The target is a DUF2834 domain-containing protein from Actinomycetota.

Target sequence: MTQTISSHARKRRRTLWVMTVVGFFVPTAMFGKFFKDNGFGKDSWKKFGEQAAGNLPAAAILADAGLTANAFITWAAWDAHQNKIRGWWVVYPATFGVGICFGAPLYLLMREYKLGDAAFLPREAG

Starting minibinder sequence: SEPEDELDDELASLMLEYMQKIDELGDDDDLDPFDKLAKYSEILKDFMAKVAKAYIDYFKKLQ

All structures and binding outcomes described here come from computation, and none has been measured.

## Variant 1

The binder swaps L37->Q/Y40->F are computed to be favorable relative to the starting design. Both sit on helix 2. L37 packs against target P93, a contact that Q37 gives up and F40 takes over while keeping the tyrosine's contacts with target W89 and V90. Removing the hydroxyl may let the ring settle better into this nonpolar patch, although the swaps are not tested separately. On helix 1, binder I22 and L25 also gain packing against target W89. This variant becomes the baseline.

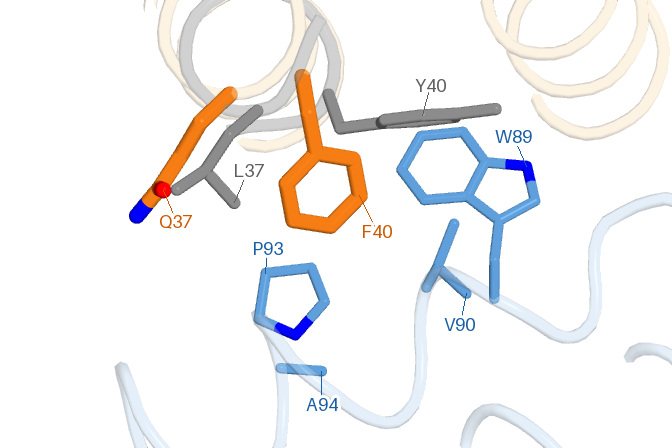
Y40->F and L37->Q near target W89, V90, P93 and A94, with old side chains in gray, new ones in orange and target residues in blue. Only one of the repeated predictions is pictured each time, with dashes for its possible hydrogen bonds; the text counts only contacts that most of the models share.

## Variant 2

L16->Y/S41->A leaves predicted binding about the same. On helix 1, Y16 reaches target Y113, which the leucine does not steadily contact, while binder position 41 on helix 2 stays off the interface. The added aromatic contact brings no evident net benefit, and neither swap is kept.

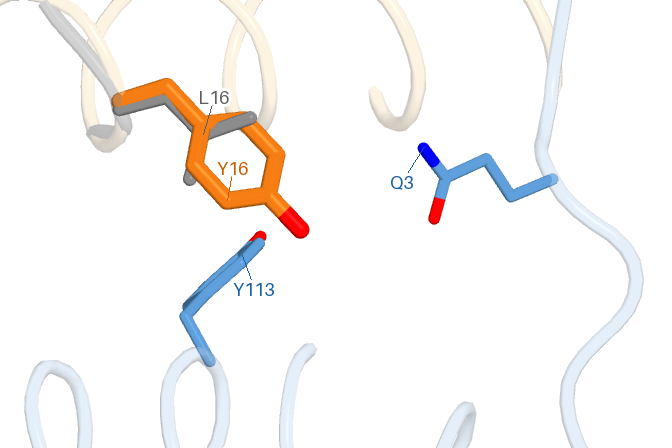
L16->Y with target Q3 and Y113.

## Variant 3

For S41->A/K45->A, the predicted effect is negative. Neither helix 2 position has a lasting target contact before or after, so the contacts do not explain the result. Since S41->A is tolerated in variant 2, loss of the binder's lysine is the likelier cause. The baseline stands.

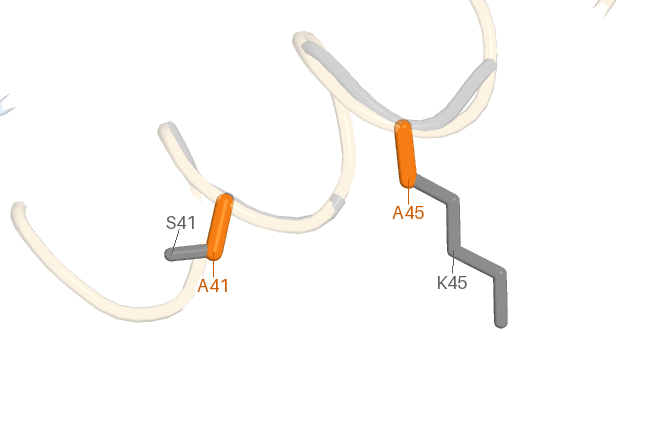
S41->A and K45->A, with no target residue near enough to be drawn.

## Variant 4

D9->E/Q37->L/F40->Y is computed to be unfavorable and is not kept. It restores the starting residues at binder positions 37 and 40 and lengthens an acid that makes no steady target contact. L37 regains target P93, but the ring at 40 loses it, and binder I22 and L25 lose target W89. This reversal of the packing gained in variant 1 is consistent with phenylalanine suiting the patch better than tyrosine.

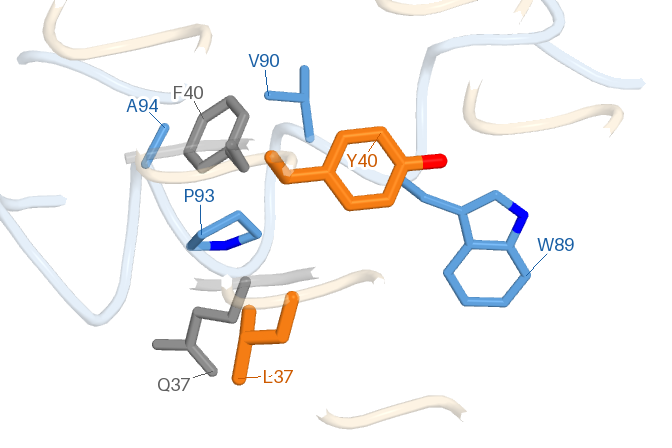
F40->Y and Q37->L beside target W89, V90, P93 and A94.

## Variant 5

The predicted effect of I22->V/G26->M/V51->G is strongly negative. Binder I22 rests on target G87, W89 and V90, whereas the shorter valine only grazes G87 and V90. M26 adds packing against target R86, G87 and W89. On helix 2, G51 gives up most of the valine's contact with target W17, which binder M15 also loses. Glycine removes nonpolar surface and tends to destabilize helices, making it a plausible contributor, though the bulk added at 26 may also disturb the fit. The baseline is unchanged.

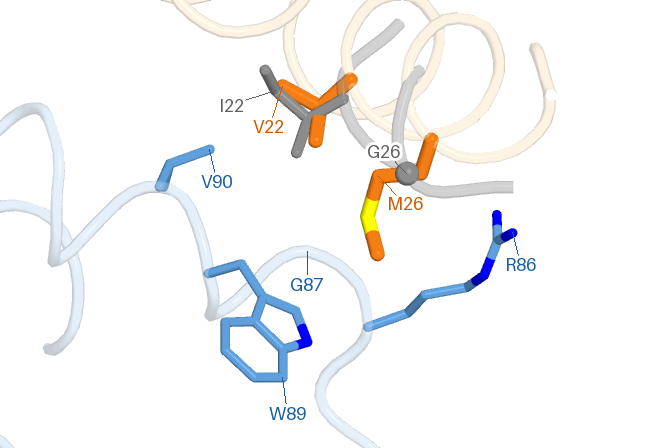
I22->V and G26->M with target R86, G87, W89 and V90.

## Variant 6

I22->V/F34->D is computed to be roughly neutral and is not carried forward. Here V22 keeps the isoleucine's contacts with target G87, W89 and V90, and binder position 34 on helix 2 has no steady contact with either side chain. Valine thus appears adequate at 22, which points to the swaps at 26 or 51 as the main problem in variant 5.

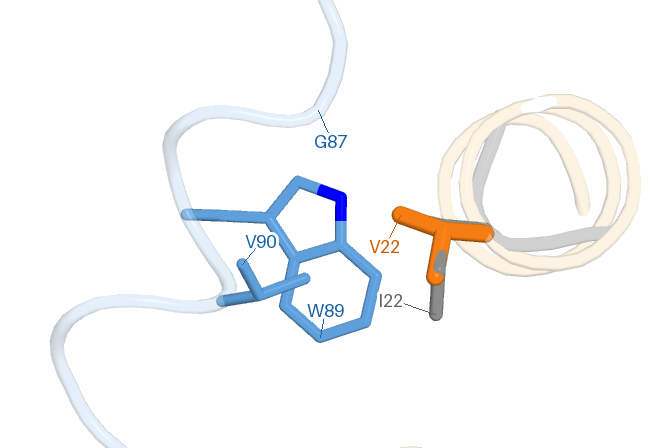
I22->V against target G87, W89 and V90.

## Variant 7

D9->G/D23->R/V51->F is computed to be highly unfavorable, with no reliable bound arrangement, and is dropped. In the baseline, binder D23 forms a salt bridge with target R86, so arginine would put like charges together. Phenylalanine at 51 may crowd target W17, where valine fits, and glycine at 9 may weaken helix 1. These effects cannot be separated.

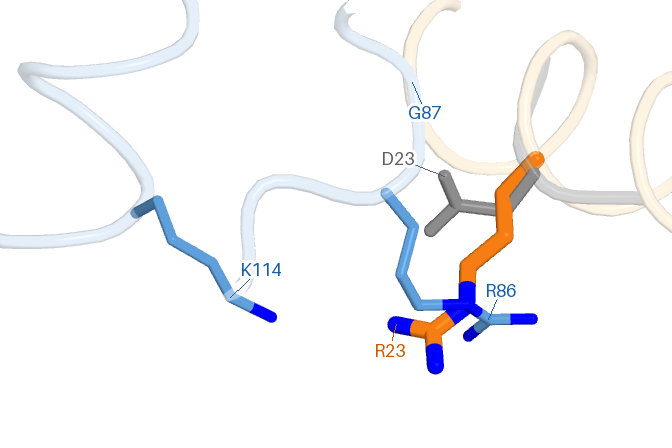
D23->R laid onto the baseline pose, near target R86, G87 and K114.

## Variant 8

With D8->Q/Y18->A/F47->R, the predicted effect is sharply negative, and the binder cannot be placed with confidence. Each swap alters a baseline contact: binder D8 pairs with target R14, Y18 lies against target L106, and F47 against target W17. Neutralizing the acid, removing one ring and replacing the other with a charge could all contribute. The baseline stays.

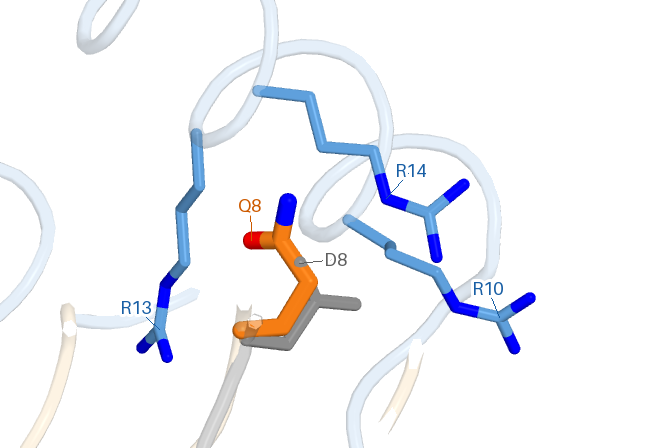
D8->Q laid onto the baseline pose, near target R10, R13 and R14.

## Variant 9

M15->V/L44->I is computed to be very unfavorable and is set aside. From the middle of helix 1, binder M15 spans target W17, L109, M110 and Y113, but valine reaches only W17 and Y113. On helix 2, I44 retains the leucine's contacts with target F24 and F102. The lost reach at 15 is the more visible explanation, although both new residues branch close to the backbone, which suits a helix less well.

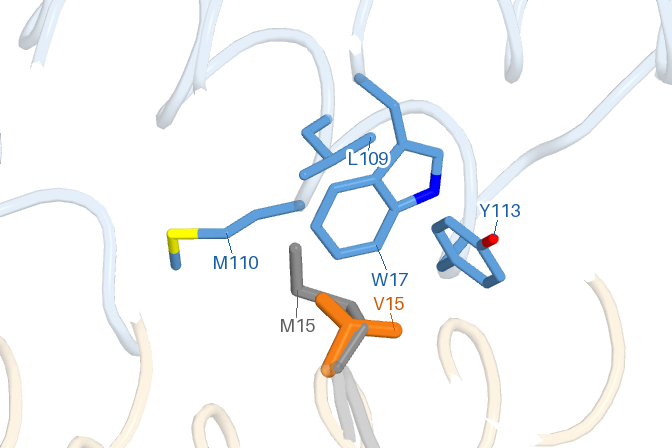
M15->V among target W17, L109, M110 and Y113.

## Variant 10

D8->Y/D27->H/F40->E has a large negative predicted effect and yields no dependable model of the complex. The swaps remove the binder acids that pair with target R14 and R86, and put a carboxylate where F40 meets target W89, V90 and P93. Lost charge pairing and the cost of burying a charge are both plausible causes. None of the swaps is retained.

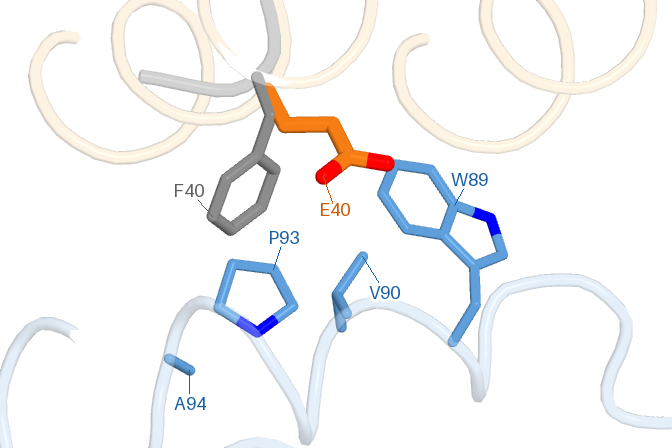
F40->E laid onto the baseline pose, beside target W89, V90, P93 and A94.

## Variant 11

E4->Q/L25->W/F40->L is computed to be strongly unfavorable, leaving the binding mode uncertain and the baseline in place. Binder E4 only brushes target R14 in the baseline, so its charge seems the smaller loss. Binder L25 and F40 both lean on target W89, and enlarging one while shrinking the other may spoil their joint fit, even though both remain hydrophobic.

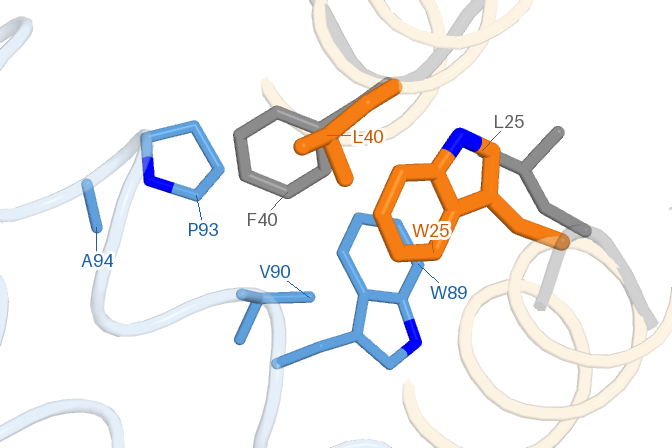
F40->L and L25->W laid onto the baseline pose, near target W89, V90, P93 and A94.

## Variant 12

The predicted effect of L11->I/Y18->Q/F40->Y is heavily negative, again without a trustworthy placement. The swaps change the branching of binder L11 against target W17, replace the ring next to target L106 with a polar amide, and restore the hydroxyl at 40. Tyrosine at 40 permits a bound model in the starting design and variant 4, so the swaps at 11 or 18 probably add to the damage. The variant is discarded.

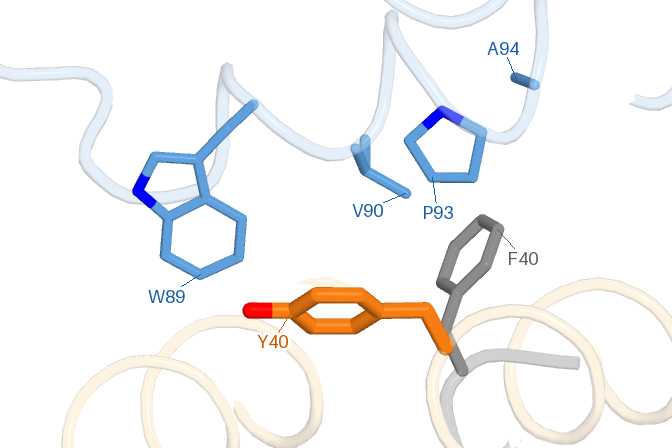
F40->Y laid onto the baseline pose, with target W89, V90, P93 and A94.

## Variant 13

F40->L/F47->M/A52->S is computed to be unfavorable and is not adopted. All lie on helix 2. L40 still contacts target W89, V90 and P93, but M47 only skims target W17, and S52 loosens the alanine's contact with target F25. Binder L44 and Y55 also lose target F24 and V21, respectively. The pattern suggests that helix 2 sits less snugly on the target's hydrophobic face.

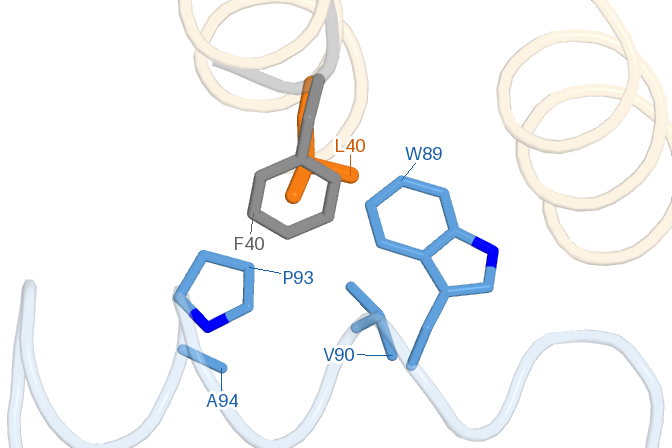
F40->L next to target W89, V90, P93 and A94.

## Variant 14

For D23->S/F40->L, the predicted effect is negative, so the baseline holds. Binder S23 still touches target R86 but cannot form the aspartate's salt bridge. L40 keeps the phenylalanine's partners, yet binder L44 loses target F24 and F102. Position 44 also loses packing in variant 13, hinting that the ring at 40 helps seat helix 2, although F40->L is never tested alone.

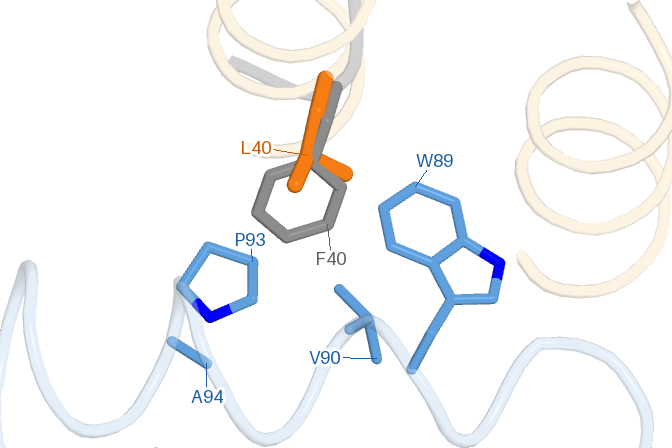
F40->L with target W89, V90, P93 and A94.

## Variant 15

L11->Q/L25->F is computed to be unfavorable. These helix 1 positions keep their partners, target W17 and W89 respectively, while binder I22 loses target G87. The contacts explain little, but a polar amide may be a poorer match than leucine for the tryptophan ring, and the larger residue at 25 may displace its neighbor. Neither swap is kept.

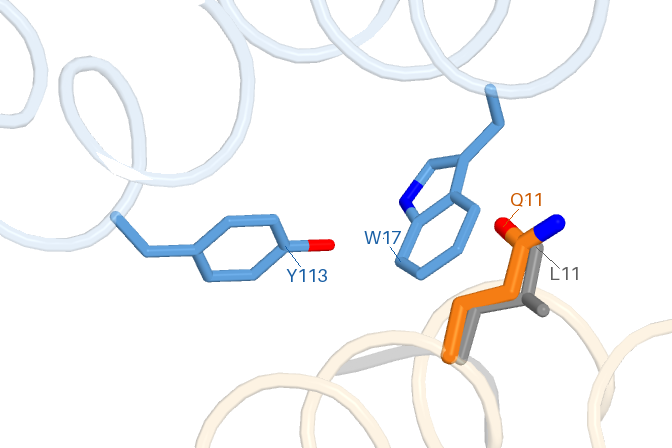
L11->Q near target W17 and Y113.

## Variant 16

E4->D/A12->R/M15->L gives a strongly negative predicted effect and is dropped. Binder position 4 stays marginal to target R14. R12 keeps the alanine's contact with target Y113 but brings a positive charge close to target R13, which is likely repulsive. L15 retains target W17, L109 and Y113 and loses M110. That contact also disappears in the neutral variants 2 and 6, so its loss alone is unlikely to explain the result.

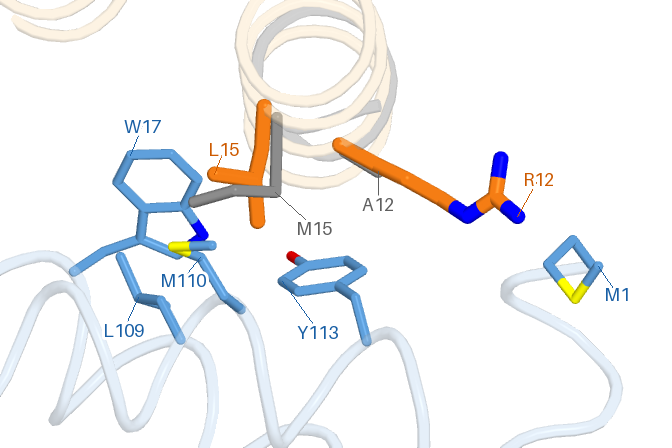
M15->L and A12->R with target W17, L109, M110 and Y113.

## Variant 17

M15->P/L44->F/Y55->I is computed to be highly unfavorable, and no convincing complex emerges. Proline removes the methionine's broad contact around target W17 and Y113 and probably kinks helix 1. On helix 2, F44 adds bulk where leucine meets target F24 and F102, and I55 replaces the ring that lies on target V21. Proline is the most obvious suspect, but it is not isolated. The baseline remains.

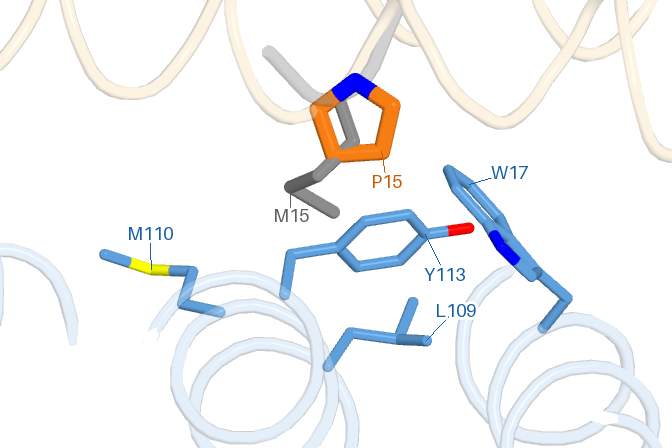
M15->P laid onto the baseline pose, among target W17, L109, M110 and Y113.

## Variant 18

The predicted effect of Y18->F/Q20->E/Q37->L is positive, and this variant becomes the baseline. On helix 1, F18 touches target L106 and M110 only lightly, where tyrosine packs against L106, and position 20 makes no steady contact before or after. The restored L37 just grazes target P93. These contacts do not explain the gain, though a more nonpolar rim and extra negative charge could suit this hydrophobic, arginine-flanked site. Since L37 is compatible with an improvement, Y40->F is the likelier source of the benefit in variant 1.

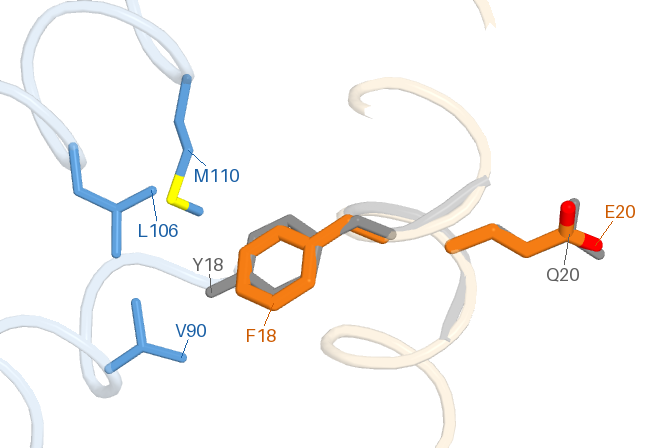
Y18->F and Q20->E with target V90, L106 and M110.

## The resulting design

Variant 18 is the best design overall. It differs from the start by Y18->F/Q20->E/Y40->F, is predicted to bind far better, and has a confidently modelled interface.

Final sequence: SEPEDELDDELASLMLEFMEKIDELGDDDDLDPFDKLAKFSEILKDFMAKVAKAYIDYFKKLQ

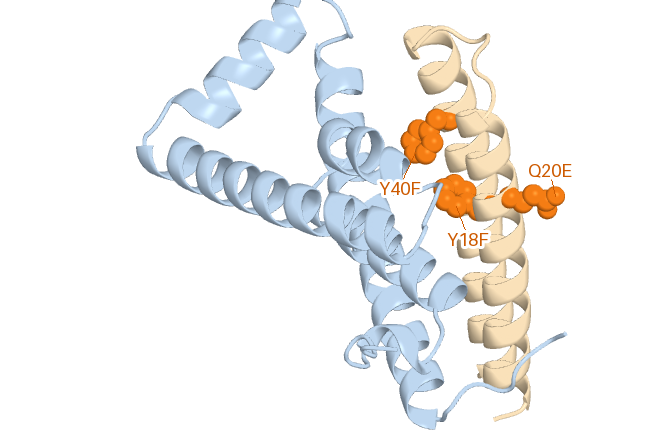
The whole final complex, with the target in pale blue, the binder in pale orange and the side chains that differ from the start as orange spheres.

## What the target wants from a binder

The predictions favor two helices that cover a hydrophobic surface, with acids at either end of the contact. Because the swaps come in groups, preferences at single positions are inferences.

On helix 1, the models favor a long, flexible methionine at 15, spanning target W17, L109, M110 and Y113. Around it, binder L11 meets target W17, the small A12 meets target Y113, and M19 meets target M110 and K114. Medium aliphatic residues suit binder positions 22 and 25 beside target W89, with valine tolerated at 22. An aromatic ring appears preferable at 18, despite its light contact.

On helix 2, phenylalanine is favored at 40, against target W89, V90 and P93. Binder F47 and V51 pack on target W17, while L44, M48, A52 and Y55 cover the patch formed by target V21, F24, F25 and F102. At the edges, binder E4, D5 and D8 pair with target R14, and D23 and D27 with target R86. Binder D23 also hydrogen-bonds to the backbone of target G87.

The predictions argue against removing the acids at 8, 23 and 27, placing positive charge near target R13 or R86, and putting polar or charged groups on the hydrophobic face. Variants with glycine or proline introduced into a helix also fare poorly, as do those with larger side chains at 25, 44 or 51. The modelled interface favors nonpolar residues of the right size and shape over simply adding contacts.